The target is a 3-hydroxyacyl-CoA dehydrogenase C-terminal domain-containing protein from Alveolata.

Target sequence: MGKTCSTSRDTPGFIANRILMPYINEAIFALYENVGTAEDIDKTMKLGTNVPMGPLTLADFVGLDTCLAIMNVLHNDLGDSKYRPCPLLVNYVNAGFLGRKSGRGFYEY

Starting nanobody, numbered sequentially along the chain: QVQLQESGGGLVQAGGSLRLSCAASGTSVSQHEMGWYRQAPGKERELVASIIWLGITNYADSVKGRFTISRDNAKNTVYLQMNSLKPEDTAVYYCAVIKDPTGSLKDATYYWGQGTQVTVSS

Folding the sequences together gives this model.
């Protein structure tokens, strides 16, 4: 877990990235498609899954550049378009909105 | 009530190591963001490391590769392993729990420990 990803396919760090990053990417697609605000998406996921942090808050914590890099690895390695990074994620990274470390991402810090 | 008790600070020579502990009560270290912050004299308090419920961590650039945050959920305790210490690491180190109902930090409440002094001599 954390910012350093393991190379082993059966480690918790690889498993979390394999599932967690596509989950975050889908939340970004929901934002991109105007399904709800960032706050609405996070609140719904916190309440619906009883987790302490919603996916867009989690993305800002991890760093949007890190999320993008991991999605690119998954997309390239697995060869399936369902792992493509959301265009909104790409645009935020290009604009320098990297999350907490940059002072803003999906939220302002 | 939320209480955080830091321990493990002290005087150490440059290049040395220390392990800080933060025992929590009145809250669960597994359900909130936990962080280590530090404050040198005349400076603002700054984030050193944080950990969230999934075990994902963040570090200040100045400590990456030298410090490791971890937790033991059974003991309700958070640790900071500090290796390759430098004189600029000298500060009071504070454990914090961040309770953030919205996830944006806008409405977050920070609960702080008393702090533990770390002094790194050259």
């Amino acid at each position: 877990m954390g910012k350093t990803c393991s190379t082993s396919r059966d480690t918790p760090g690889f498993i979390a990235n394999r599932i967690l990053m596509p989950y975050i990417n889908e939340a970004i697609f929901a934002l991109y498609e105007n399904v709800g605000t960032a706050e609405d998406i996070d609140k719904t996921m916190k309440l619906g899954t009883n987790v302490p942090m919603g996916p867009l808050t989690l993305a800002d914590f991890v760093g949007l550049d890190t999320c993008l890099a991991i999605m690119n690895v998954l997309h390239n390695d697995l060869g399936d378009s369902k792992y493509r990074p959301c265009p909104l994620l790409v645009n935020y990274v290009n604009a320098g909105f990297l999350g907490r470390k940059s002072g803003r991402g999906f939220y302002e810090y | 009530q939320v209480q955080l008790q830091e321990s493990g600070g002290g005087l150490v020579q440059a290049g040395g190591s220390l392990r800080l502990s933060c025992a929590a009560s009145g809250t669960s270290v597994s359900q909130h963001e936990m962080g280590w912050y530090r404050q040198a004299p005349g400076k603002e308090r700054e984030l050193v490391a944080s950990i969230i419920w999934l075990g994902i961590t963040n570090y200040a650039d100045s400590v990456k590769g030298r410090f490791t945050i971890s937790r033991d959920n059974a003991k309700n305790t958070v640790y900071l392993q500090m290796n390759s210490l430098k004189p600029e690491d000298t500060a009071v180190y504070y454990c914090a729990v961040i309770k953030d109902p919205t996830g944006s930090l806008k409405d977050a409440t920070y609960y702080w420990g008393q702090g533990t002094q770390v002094t790194v001599s050259s």

All structures and outcomes here are model predictions, not experimental measurements.

Round 1 makes W53->Y in the binder's CDR2, where the tryptophan rests against target loop residues V51, P52 and M53. The predicted verdict is stabilizing for binding, and the variant becomes the parent sequence. Tyrosine touches the same residues, so the contacts do not explain the gain, though the smaller ring may fit the loop more comfortably.

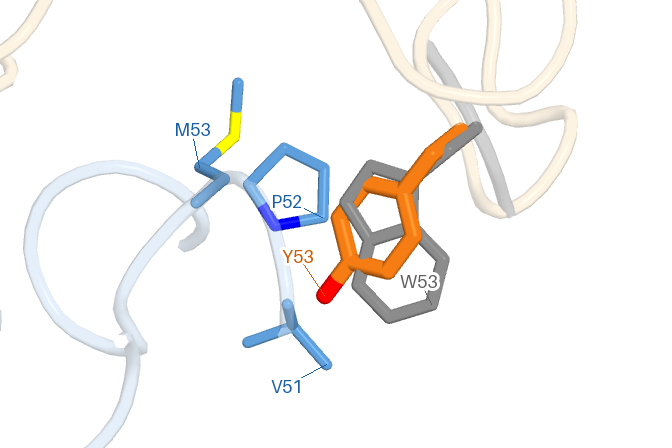
W53->Y beside target V51, P52 and M53, with the old side chain gray, the new one orange and target residues blue. The close-ups each come from a single predicted structure, whose polar contacts are dashed; the text counts only contacts that most of the models share.

Round 2 makes K106->Y in CDR3, where the lysine lies against target E108 and forms a salt bridge with it. The computed outcome is a loss of binding, and the mutation is dropped. Tyrosine finds no lasting contact, so the charge pair is apparently given up for nothing.

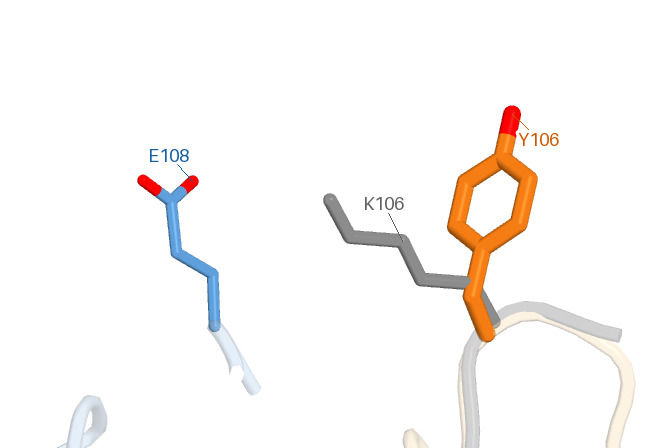
K106->Y near target E108.

Round 3 combines Y53->G, T102->F and S104->A. Binder Y53 covers target V51, P52 and M53, while T102 grazes target T57 and Y107, and S104 leans on Y107. The variant is predicted to bind far more poorly than the parent sequence and is discarded. It cannot be placed reliably on the target. Removing the Y53 ring is a plausible cause, but no mutation is isolated.

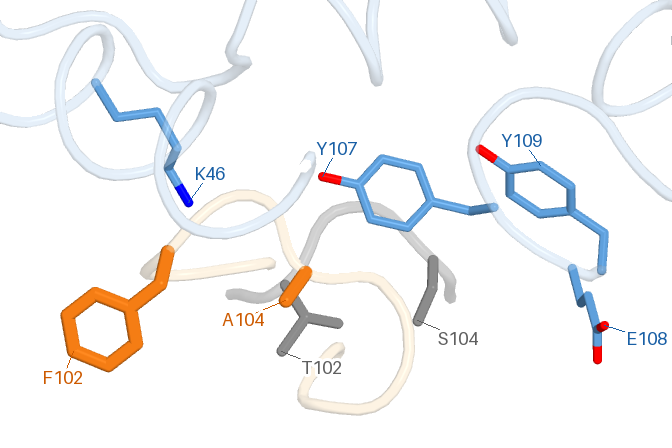
S104->A and T102->F laid onto the parent pose, with target K46, Y107, E108 and Y109.

Round 4 makes G103->E in CDR3, where the glycine backbone hydrogen-bonds to target Y109. The modelled verdict is destabilizing for binding, so glycine stays. The glutamate gains a salt bridge to target K46, a hydrogen bond to target T57 and contact with Y107, but presses against the target's acidic D42. Binder P101 also loses its backbone hydrogen bond to K46. Repulsion and a disturbed loop probably outweigh the gains.

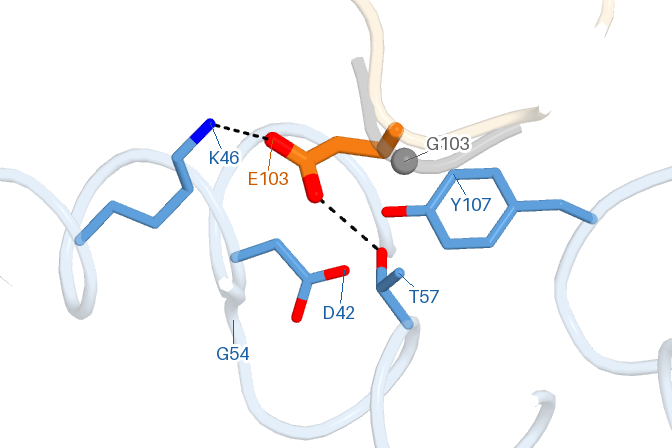
G103->E among target D42, K46, G54, T57 and Y107.

Round 5 makes N58->Y in CDR2, where the asparagine touches target F61 and hydrogen-bonds to its backbone. The predicted outcome is no real change in binding, and the parent sequence stands. Tyrosine keeps the contact without the hydrogen bond, its broader surface perhaps making up the difference.

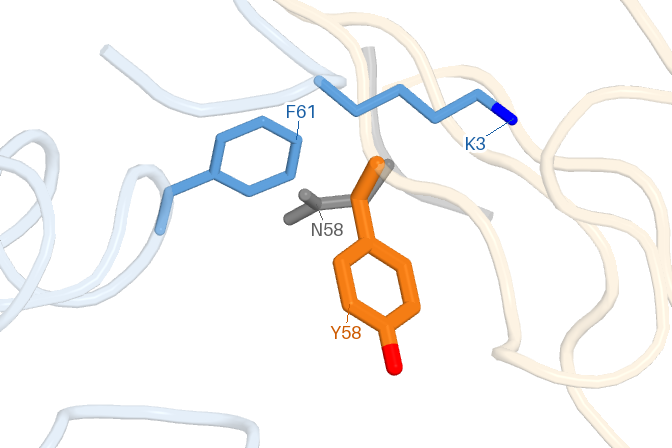
N58->Y with target K3 and F61.

Round 6 makes E33->Y in CDR1, replacing the salt-bridge partner of target R100. In predicted binding, the variant is far inferior to the parent sequence, and E33 stays. No convincing bound arrangement emerges. This single mutation suggests that the charge pair anchors the interface, although the ring's bulk may also hurt.

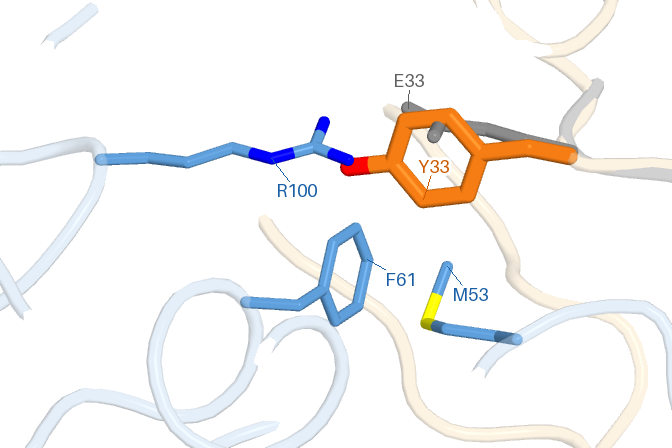
E33->Y laid onto the parent pose, with target M53, F61 and R100.

Round 7 makes T57->Q in the binder's CDR2, where the threonine only brushes target G2, K3 and F61. The computed verdict is neutral for binding, and the mutation is not kept. The binder shifts its pose, and glutamine just reaches F61. This position seems too peripheral to matter much.

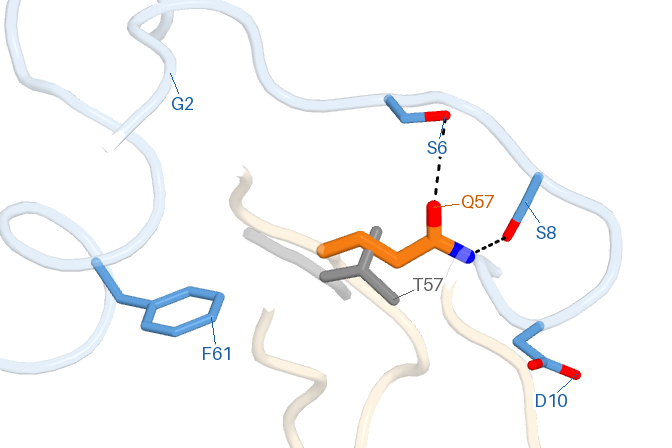
Binder T57->Q with target G2, S6, S8, D10 and F61.

Round 8 combines E33->T, Y53->R and T57->D. The old residues respectively pair with target R100, cover the target's V51 to M53 stretch, and skim its G2, K3 and F61. The predicted outcome is a large loss of binding, so all are dropped. The variant has no dependable pose. Losing the salt bridge could suffice, in line with round 6, but the new charges may contribute.

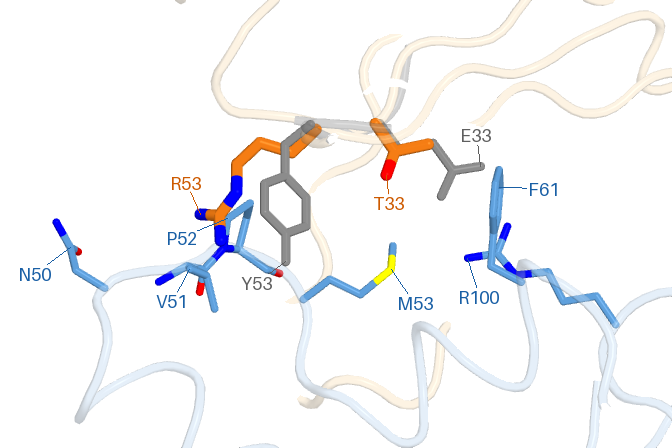
Y53->R and E33->T laid onto the parent pose, with target N50, V51, P52, M53, F61 and R100.

Round 9 combines I52->V, Y53->S and T109->I. Binder I52 sits against target M53 and F61, Y53 covers V51 to M53, and T109 in CDR3 has no regular partner. The variant is expected to bind less well than the parent sequence and is set aside. Valine keeps the isoleucine's partners, but serine reaches only P52, and binder L54 loses target L58. Thinner hydrophobic packing is the likely cost, though the mutations cannot be separated.

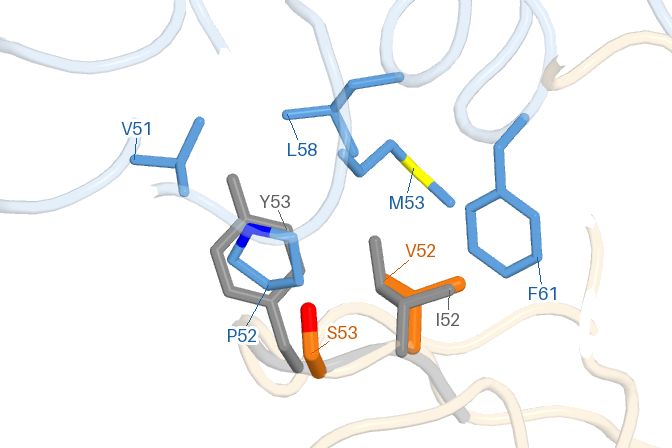
I52->V and Y53->S with target V51, P52, M53, L58 and F61.

Round 10 makes P101->Y in CDR3, where the proline backbone hydrogen-bonds to target K46. The predicted verdict is stabilizing for binding, and Y101 joins Y53 in the parent sequence. Tyrosine preserves that bond, rests on target M53 and hydrogen-bonds to target R100. A ring tipped with a hydroxyl probably suits this mixed nonpolar and charged surface.

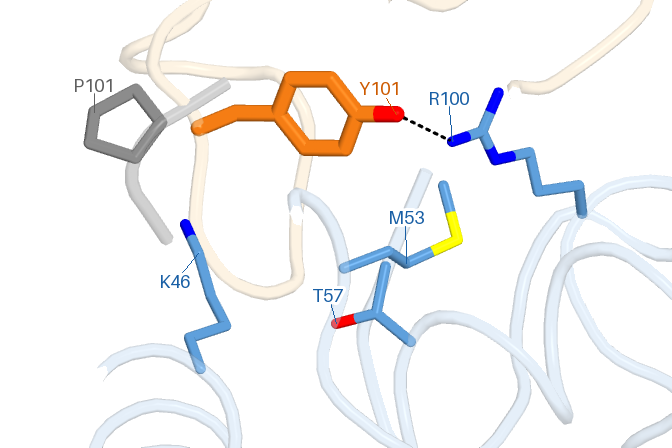
P101->Y with target K46, M53, T57 and R100.

Round 11 combines I51->V, Y53->F and G55->R in CDR2. Binder I51 grazes target F61, Y53 covers V51 to M53, and G55 has no consistent contact. The computed outcome is a loss of binding, and the parent sequence stands. Valine still grazes F61, phenylalanine trades target V51 for L58, and arginine forms a salt bridge with target D10. Binder E33 gains contact with F61, and binder S104 bonds to the backbone of target E108. However, binder L54 loses target L20 and L58, and binder I56 loses target V62. That lost packing may outweigh the additions, whichever mutation causes it.

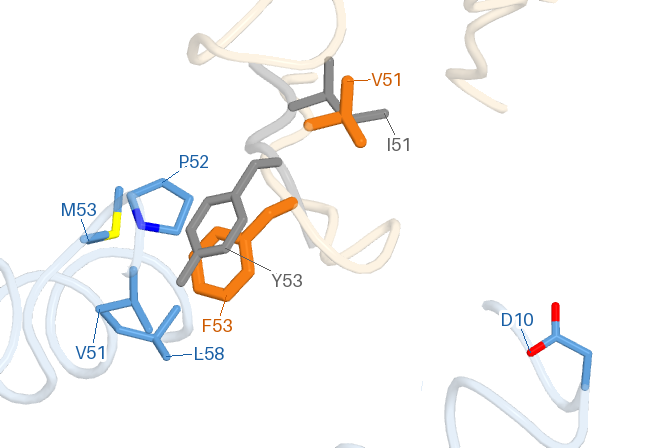
Y53->F and I51->V with target D10, V51, P52, M53 and L58.

Round 12 combines E33->Q, I52->R and I56->K. Binder E33 pairs with target R100, I52 contacts target M53 and F61, and I56 contacts target F61 and V62. Modelled binding is far inferior to that of the parent sequence, and nothing is kept. No trustworthy complex results. Removing an acid while pushing positive charges into a hydrophobic patch probably harms both parts of the interface.

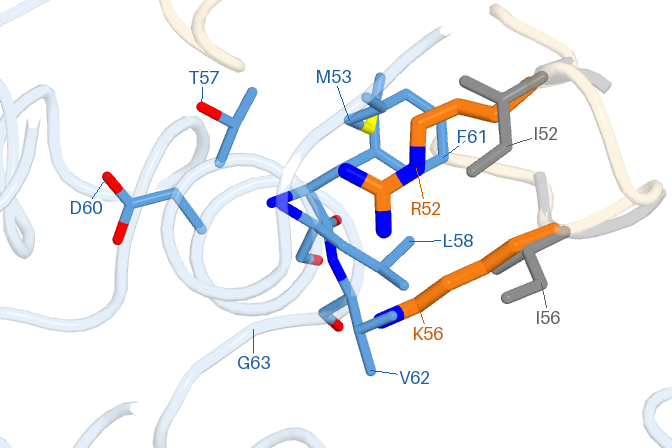
I56->K and I52->R laid onto the parent pose, near target M53, L58, D60, F61 and V62.

Round 13 makes T57->S, where the binder's threonine now only skims target F61. The predicted verdict is neutral for binding, and threonine stays. Serine touches F61 just as lightly, suggesting that the methyl group adds little.

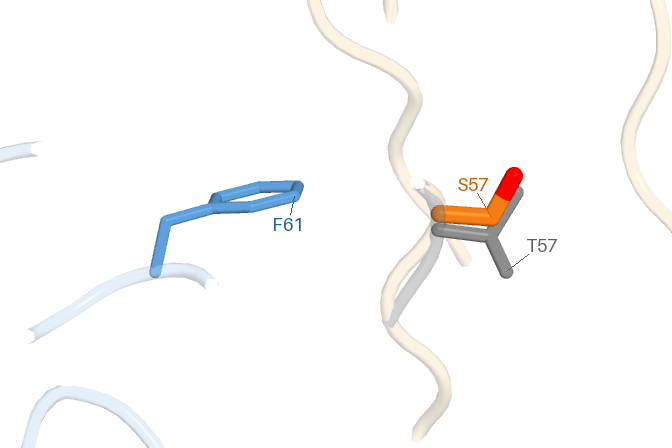
Binder T57->S beside target F61.

Round 14 combines Q31->R and H32->N in CDR1 with T102->N in CDR3. Binder Q31 grazes target P52, H32 has no stable contact, and T102 brushes target E39, D42, K43, K46 and T57. The predicted outcome is a gain in binding, and all three enter the parent sequence. R31 still only grazes P52 and N32 remains unengaged, while N102 hydrogen-bonds to the backbone of target E39. That bond is a plausible explanation, but T102->N is not tested alone.

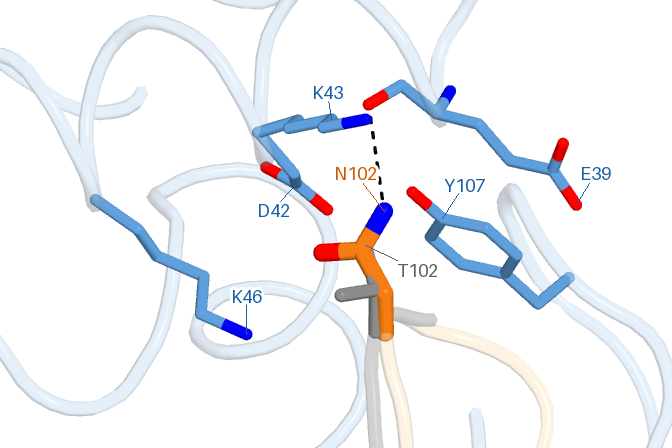
T102->N with target E39, D42, K43, K46 and Y107.

Round 15 repeats N58->Y on the updated parent sequence, where the asparagine still touches target F61 and bonds to its backbone. Expected binding is on par with that of the parent sequence, so N58 stays. Tyrosine again contacts F61 without the hydrogen bond, apparently an even trade.

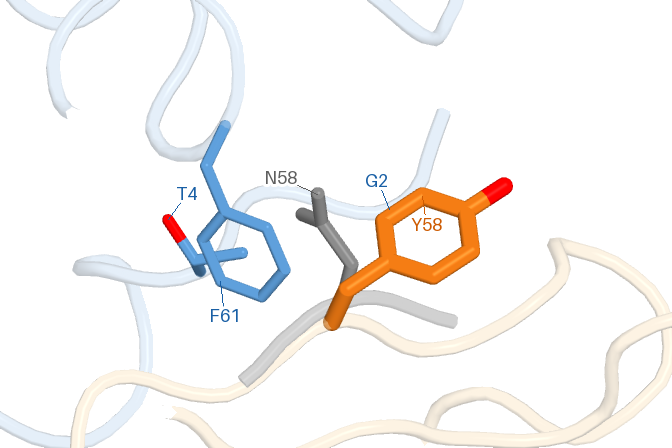
N58->Y with target G2, T4 and F61.

Round 16 combines I51->Y, I52->D and T57->F in CDR2. Binder I52 rests on target M53 and F61, while I51 and T57 barely reach F61. The computed verdict is strongly destabilizing for binding, and the mutations are dropped. The binder's placement becomes uncertain. Burying aspartate against nonpolar side chains is a likely penalty, though the added rings could also distort the loop.

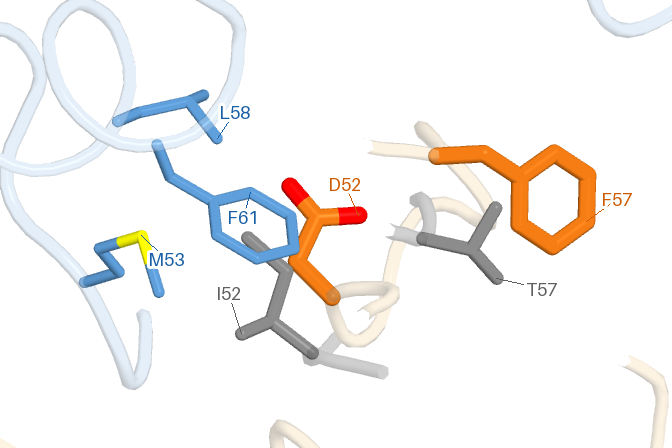
Binder I52->D and T57->F laid onto the parent pose, with target M53, L58 and F61.

The best design is the parent sequence from round 14, carrying Q31->R, H32->N, W53->Y, P101->Y and T102->N. It is predicted to bind far better than the starting nanobody, with a confidently modelled interface.

Final sequence: QVQLQESGGGLVQAGGSLRLSCAASGTSVSRNEMGWYRQAPGKERELVASIIYLGITNYADSVKGRFTISRDNAKNTVYLQMNSLKPEDTAVYYCAVIKDYNGSLKDATYYWGQGTQVTVSS

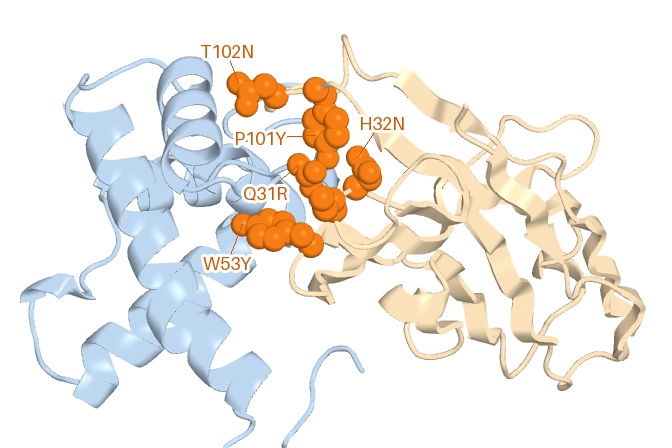
The whole final complex, with the target pale blue, the binder pale orange and side chains that differ from the start as orange spheres.

The predictions favor an acidic side chain at binder position 33, facing target R100, and a hydrophobic CDR2. There, binder I52 and I56 cover target M53, F61 and V62, binder L54 meets target L20, and binder S50 and N58 add contact with F61. Tyrosine is favored over tryptophan at binder position 53, against the target's V51 to M53 loop.

In CDR3, they favor tyrosine at 101, reaching target K46 and R100, and glycine at 103, whose backbone bonds to target T57 in the final model. Asparagine at 102 may help through target E39. Binder S104 and L105 rest on target Y107 and Y109 respectively, and lysine is preferred to tyrosine at binder position 106, near target E108. Binder position 57 tolerates serine or glutamine, and 58 tolerates tyrosine, without benefit. The predictions argue against removing either salt bridge or placing an acid beside target D42 and, on the weaker evidence of combined mutations, against shrinking binder residue 53 or putting charges into the hydrophobic face of CDR2.